Client: The target is a DUF424 family protein from a Desulfurococcaceae archaeon. The site mixes aromatic and aliphatic side chains with charged ones, so how does a nanobody cover the greasy parts without stranding a charge away from water?

Target: MTSGRKIYVKIYNVEGEVLVAACDVELIGATLIDSTRRVKFYVDPLFFKGELRNPEELVEVLKKASGANLVGKNTVEIALSAGFIHEEAILLVDNVPIAFFTRA

Starting nanobody: QVQLVESGGGLVQPGRSLRLSCAASGYTFSYFEMAWYRQAPGKQRELVASIYFIGITNYADSVKGRFTISRDNGKNTVYLQMNSLKPEDTAVYYCNVSYGRYWGQGTQVTVSS

A model of the two together, with the target as the first chain:
Amino acid sequence: MTSGRKIYVKIYNVEGEVLVAACDVELIGATLIDSTRRVKFYVDPLFFKGELRNPEELVEVLKKASGANLVGKNTVEIALSAGFIHEEAILLVDNVPIAFFTRA
Amino acid sequence: QVQLVESGGGLVQPGRSLRLSCAASGYTFSYFEMAWYRQAPGKQRELVASIYFIGITNYADSVKGRFTISRDNGKNTVYLQMNSLKPEDTAVYYCNVSYGRYWGQGTQVTVSS
């Protein structure tokens, strides 16, 4: 149900930078563990729980972003399909896709 | 205003340790890749270590196993733990954030007998 998918999107404006935190709604408050890299990543609601957005709205936000942190299968797939990230830049943590991008 | 303040540098003997700190103000830095660079006299500035928002780290080959980058989001601070220091590590160490946009003033590390 692509039109019914919702993503948390939080926008940070820092001195002309537009930075985005986006994650799948079900991942808020989860702790993701990568024992190979010894990473323990908390999907902090204070950081990621922004406004609910559909896929099309997420794409529009990302077009304006100077950088973005993307957590979750739906969030990462949307960004990948829209061309913001490359497949080789996707990291799996606890079987959850994670990606980020920046623009100079 | 984004400001970065490095501290923790100094003069130490080979084999000793130092811990560098970089305190950031002006925004929540945990969204940014944070890095330490260094520049020795007569050399170009080089990447030493970086840390991404999920805590994954990257290190220059010359420091792997000896240096550890870490961060404390609650204190808006990134650290560089430097163990087993060598004379080759002598340099000005710079904190860098926000995808290369913001630099600290640097802190001198000198490793000498």

Consultant: All structures and binding effects here are computed, and none is measured. Numbering runs sequentially along each chain, without an antibody scheme. Initially, the binder's CDR1 loop meets target Val14, Leu19, Phe47 and Asn69, while CDR2 covers target Phe41, Ile98 and Phe100. In CDR3, Arg101 forms a salt bridge with target Glu17.

Client: True or false: Y31G/Y99F/R101T would boost the binder's affinity for the target.

Consultant: False; predicted affinity drops sharply, and the start remains the running best. Binder Tyr31 lay against target Phe47, Tyr99 touched target Thr102, and Arg101 supplied the salt bridge. The variant cannot be placed reliably. Losing both a ring and a charge pair is a plausible cause.

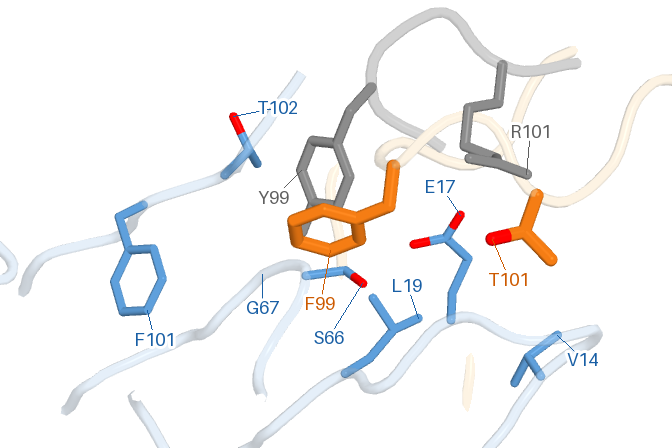
Y99F and R101T near target Glu17 and Thr102, with old side chains gray, new ones orange and target residues blue. Only one of the repeated predictions is pictured each time, with dashes for its possible hydrogen bonds; some don't hold up in repeat predictions, and the text doesn't count them.

Client: Does Y31F/I56W/Y99F make this binder stickier?

Consultant: Yes, it is predicted to be stickier, and becomes the running best. Without its hydroxyl, binder residue 31 keeps target Phe47 and adds Tyr12, Leu19 and Val20. In CDR2, Trp56 hydrogen-bonds to target Asp34, which isoleucine's side chain cannot do, and reaches Leu91 and Val93. Binder Phe99 adds target Phe100. Fuller nonpolar burial probably helps, though no single change can claim the gain.

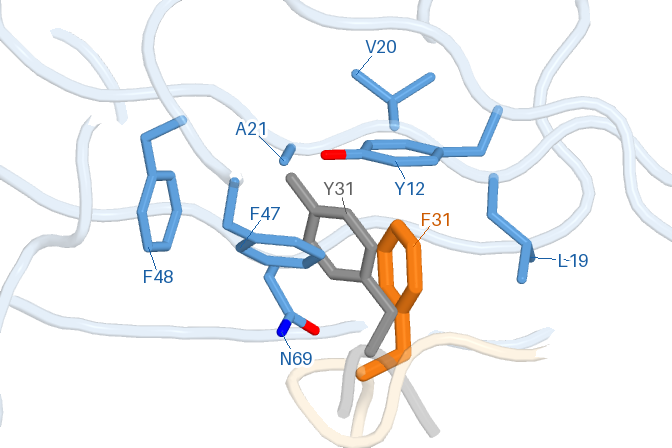
Y31F among target Tyr12, Leu19, Val20 and Phe47.

Client: Is the effect of F53L/I54R/W56G on affinity positive, negative, or null?

Consultant: Strongly negative, by prediction. The binder sits differently: its residues 53 and 54 leave target Phe41 and Ile98 for Tyr12, and Arg54 lands near the like charge of target Lys10. Binder Gly56 holds nothing steadily. CDR2 seems to need its hydrophobic bulk.

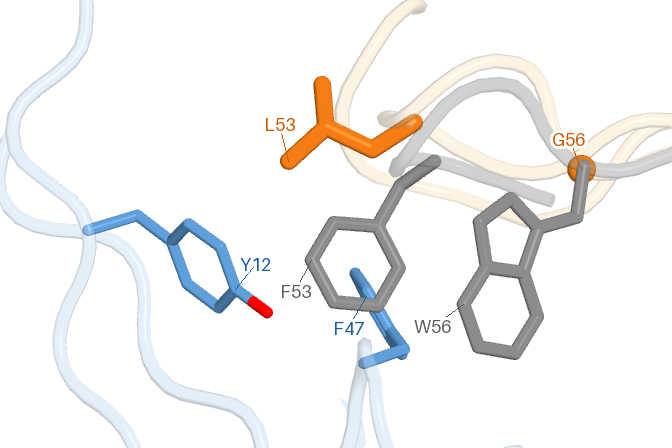
F53L and W56G with target Tyr12 and Phe47, the old binder laid onto the new pose.

Client: Would you expect F31R/W56I/F99Y to help this binder engage the target?

Consultant: No, it is expected to hinder engagement. Binder Arg31 pairs with target Glu17 in a different pose, giving up Tyr12, Val20 and Phe47. The restored Ile56 lacks the bond to target Asp34, and binder Tyr99 shifts toward target Phe41. A new salt bridge apparently cannot repay those losses.

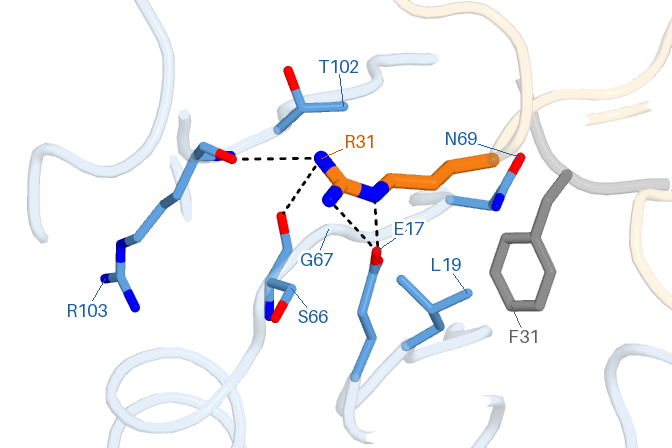
F31R with target Glu17, Leu19 and Ser66.

Client: Would T28L make the binder better?

Consultant: Probably not; it looks worse in the predictions. This CDR1 residue trades target Phe47 for Val14, while binder Phe32 loses target Gly67, Ala68 and Asn69. The larger side chain may unsettle the loop.

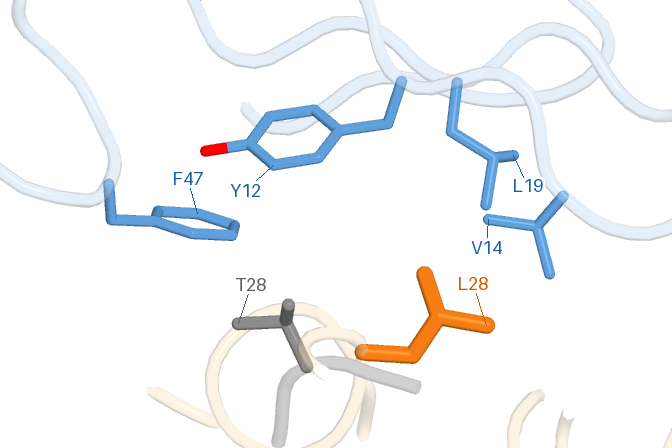
T28L with target Val14 and Phe47.

Client: Tell me whether F31D/F32I/G55E affects binding.

Consultant: It seems to: modelled binding weakens greatly, and no dependable arrangement emerges. Binder Phe31 and Phe32 had covered target Leu19, Phe47 and Phe100 between them, while Gly55 grazed target Val39. Shedding both rings and bringing carboxylates toward nonpolar surface is probably costly.

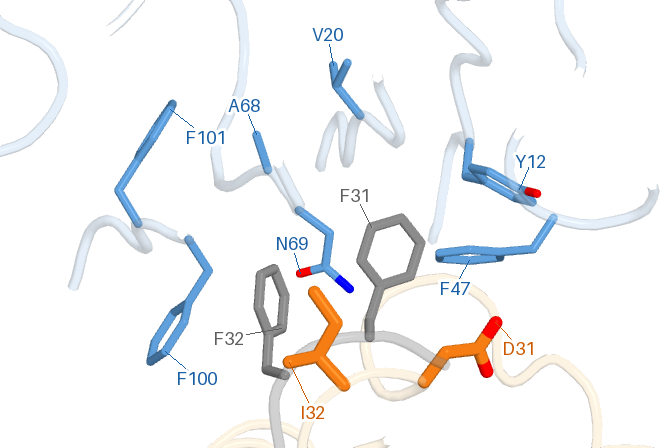
F31D and F32I near target Tyr12, Phe47 and Phe100, laid onto the earlier design's pose.

Client: True or false: F53W would boost affinity.

Consultant: True, computed affinity goes up, and this is the new running best. Binder Trp53 keeps phenylalanine's contacts with target Phe41, Asn69, Ile98 and Phe100, and adds Val71. The larger ring seems to fill this mostly hydrophobic patch better, even though binder Trp56 gives up some packing.

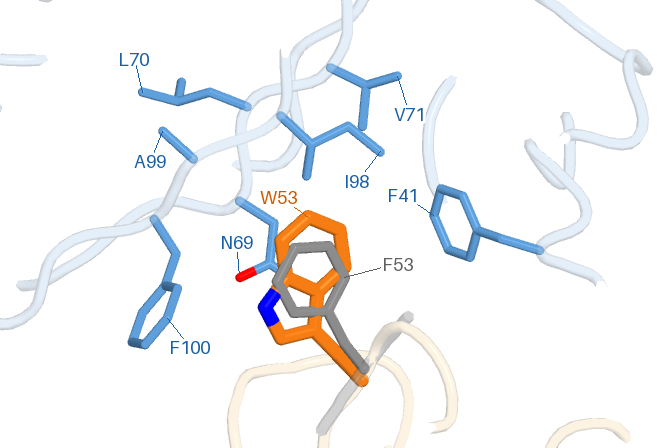
F53W among target Phe41, Val71, Ile98 and Phe100.

Client: Does G26M/F31H/F32H make the binder stickier?

Consultant: No, it is predicted to be far less sticky, with no trustworthy placement. Binder Gly26 only brushed target Val14, but both phenylalanines packed extensively. Histidine is smaller and more polar, so a ring alone may not suffice beside target Leu19.

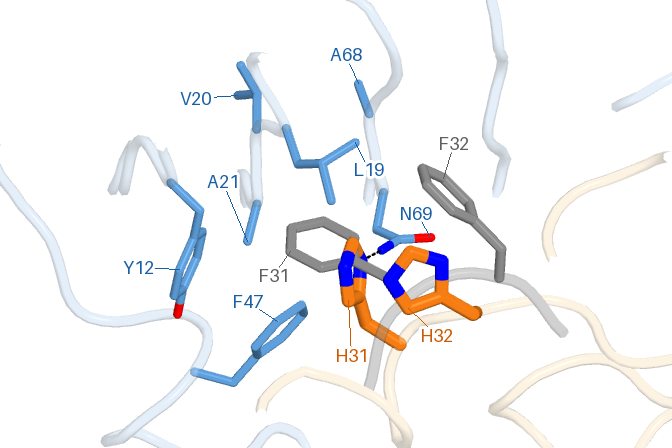
F31H and F32H near target Tyr12, Leu19 and Phe47.

Client: Is the effect of S30W/F32W/W56V positive, negative, or null?

Consultant: The predicted effect is strongly negative. Binder Trp30 reaches beyond target Phe47 to Phe41, Asp44 and Phe48, and Trp32 retains most of the old ring's partners. However, binder Val56 loses the bond to target Asp34, and binder Phe31 loses target Phe47. The added bulk may displace useful packing.

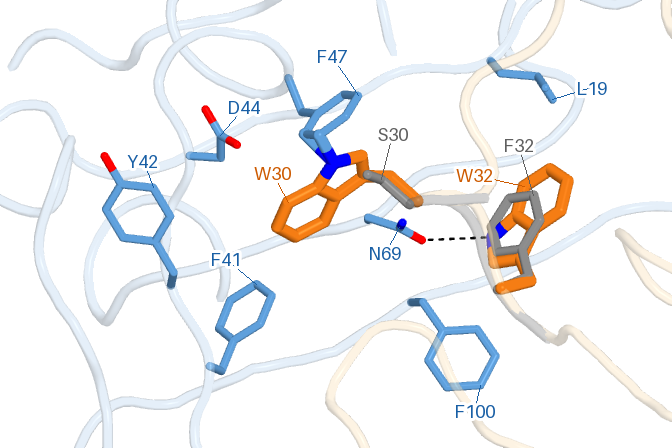
S30W and F32W with target Phe41, Phe47 and Phe100.

Client: Would you expect S98P to help engagement?

Consultant: No, it is expected to hinder it severely. Neither residue at this CDR3 position makes lasting contact, yet binder Phe32 loses target Gly67, Asn69 and Phe100. Proline restricts the backbone and removes an amide hydrogen, so the damage may be indirect.

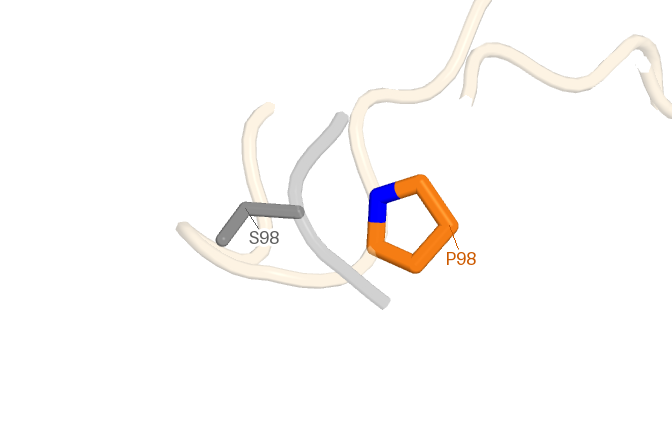
S98P, with no target residue close enough to draw.

Client: Would T28S/M34R/Y52L make the binder better?

Consultant: Probably, yes; the predictions make it the running best. Binder Ser28 only skims target Phe47, where threonine packed. Binder Arg34, like methionine, has no stable partner on the target, and Leu52 meets target Phe100 as tyrosine did. These contacts don't explain the gain.

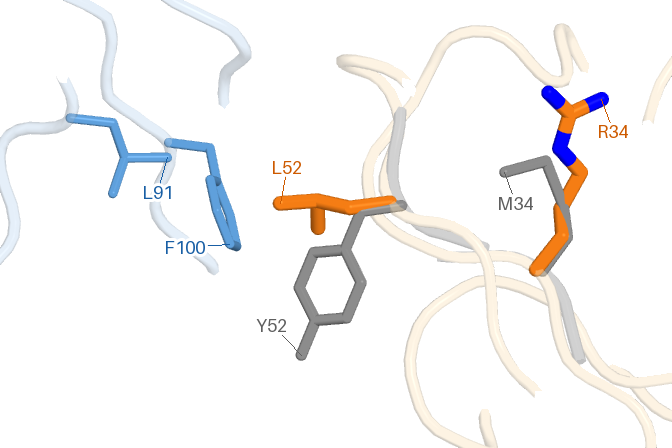
Y52L and M34R with target Leu91 and Phe100.

Client: Tell me whether F31L/W53F/W56I affects binding.

Consultant: It seems to: predicted binding weakens greatly. Binder Leu31 gains target Phe48 but loses Leu19, Val20 and Ala21. Binder Ile56 forfeits target Asp34 and Leu91, while Phe53 keeps tryptophan's partners. Shrinking all three probably loosens the fit.

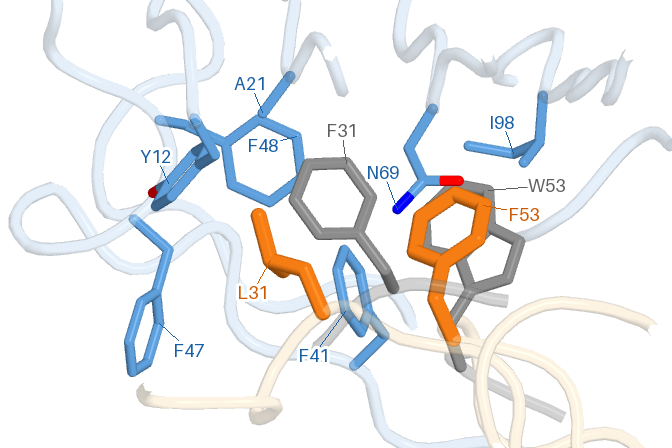
W53F and F31L with target Tyr12, Phe41 and Phe47.

Client: Does S30M/I54L/Y102A make it stickier?

Consultant: No, much less sticky, as modelled. Binder Met30 loses serine's backbone hydrogen bond to target Asn69, while Leu54 still meets target Phe41 and Ile98. Binder Ala102 gives up a faint touch on target Val14 and Glu15, and the backbone bond to Glu15 passes from binder Val2 to Gln1. These modest shifts don't fully explain the drop.

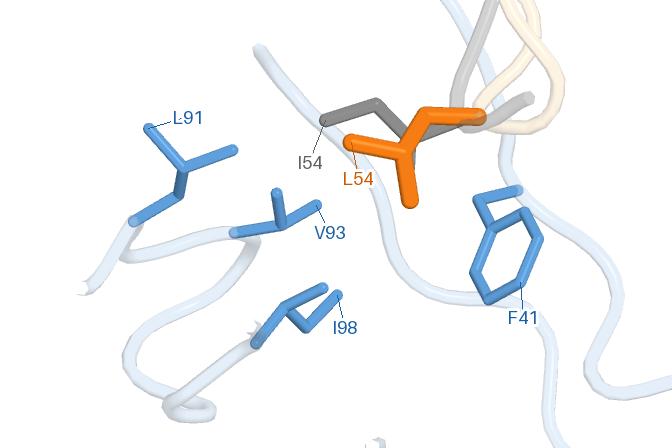
I54L beside target Phe41 and Ile98.

Client: Is the effect of S28Y/S30T/F31L positive, negative, or null?

Consultant: Negative, by prediction. Binder Tyr28 finds no steady partner, Thr30 loses the backbone bond to target Asn69, and Leu31 picks one up but misses target Val20 and Ala21. Binder Phe32 also slips off target Phe100. Leucine may again be a poor substitute for a flat ring, though it is not isolated here.

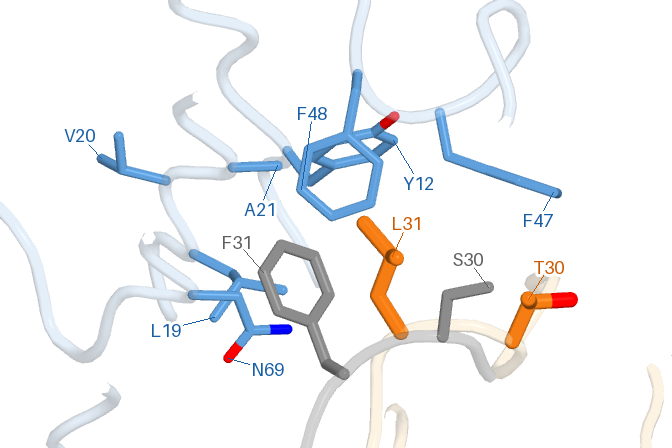
F31L and S30T with target Val20, Ala21 and Asn69.

Client: Would you expect G26L/S28E/Y102F to help engagement?

Consultant: No, modelled engagement is weaker. Binder Leu26 still just grazes target Val14, Glu28 meets target Tyr12, and Phe102 settles against target Val14 and Glu17. Meanwhile, binder Ser30 loses target Phe47 and Asn69, which may outweigh those additions.

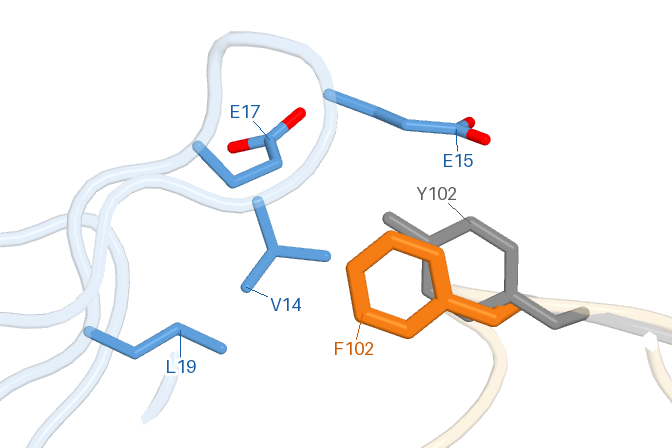
Y102F near target Val14 and Glu17.

Client: Would S30T/F32H/G55A make the binder better?

Consultant: Probably not; the prediction is far worse, with a changed pose. Binder His32 retains only target Phe100 from phenylalanine's broad footprint. Binder Thr30 loses target Phe47 and Asn69, and Ala55 makes no lasting contact. Added polarity at position 32 could be responsible, as could crowding from either added methyl group.

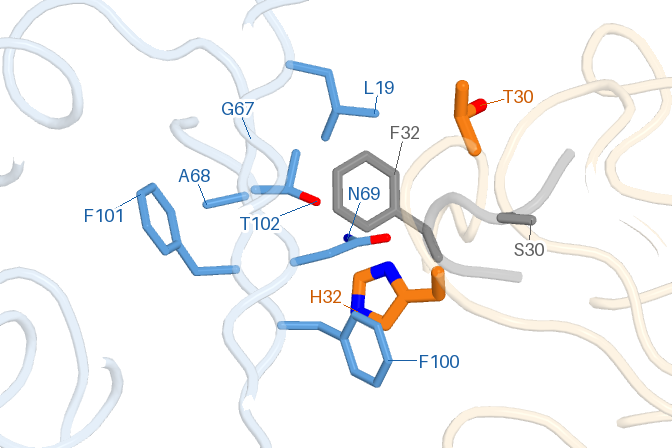
F32H and S30T with target Leu19, Asn69 and Phe100.

Client: True or false: Y27R/S28K/R101Y would boost affinity.

Consultant: False; predicted affinity falls steeply, and the binder finds no convincing position. Its Tyr27 had rested on target Val14 and Leu19, and its Arg101 had paired with target Glu17. Removing that pair while putting positive charges near nonpolar surface probably hurts.

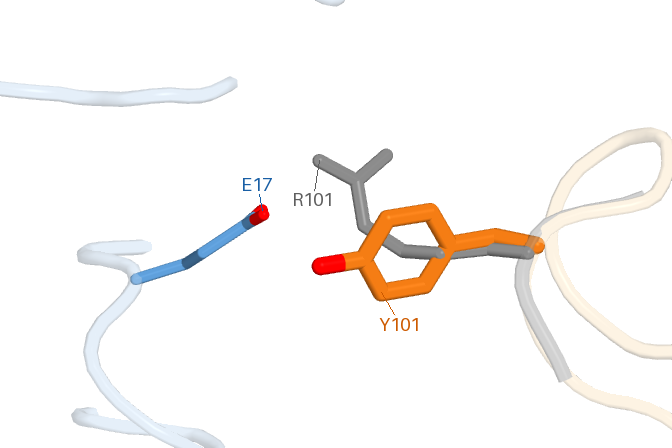
R101Y with target Glu17, laid onto the earlier design's pose.

Client: Which design is best overall?

Consultant: The one carrying T28S/Y31F/M34R/Y52L/F53W/I56W/Y99F. It is predicted to bind far better than the start, and its interface is modelled with confidence.

Final sequence: QVQLVESGGGLVQPGRSLRLSCAASGYSFSFFERAWYRQAPGKQRELVASILWIGWTNYADSVKGRFTISRDNGKNTVYLQMNSLKPEDTAVYYCNVSFGRYWGQGTQVTVSS

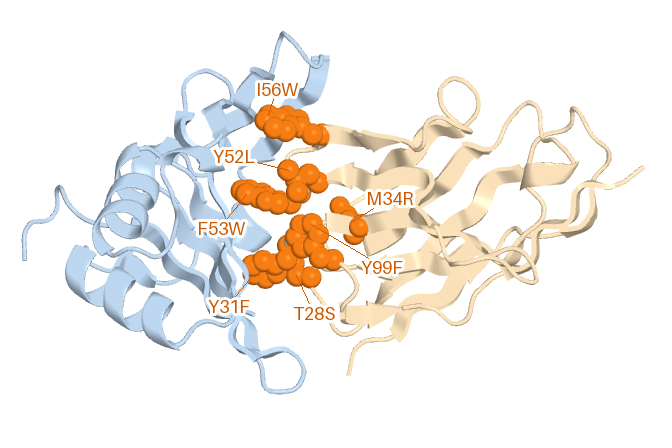
The final complex, with the target pale blue, the binder pale orange and side chains that differ from the start as orange spheres.

Client: What does this target want from a binder?

Consultant: The predictions favor large hydrophobic side chains in CDR1 and CDR2. Binder Phe31 covers target Tyr12, Leu19 and Phe47, and binder Phe32 spans target Leu19, Gly67 to Asn69, and Phe100. Binder Trp53 and Ile54 cover target Phe41 and Ile98, with Leu52 and Phe99 against target Phe100. Only F53W shows its benefit in isolation.

They also favor keeping well-matched polar contacts: binder Trp56 to target Asp34, binder Arg101 to target Glu17, and backbone bonds from binder Ser30 and Val2 to target Asn69 and Glu15. They disfavor proline at binder position 98 and leucine at 28. Judging from combined changes, they also disfavor smaller or more polar replacements for the interface rings, larger residues at 30, and charges facing the nonpolar surface.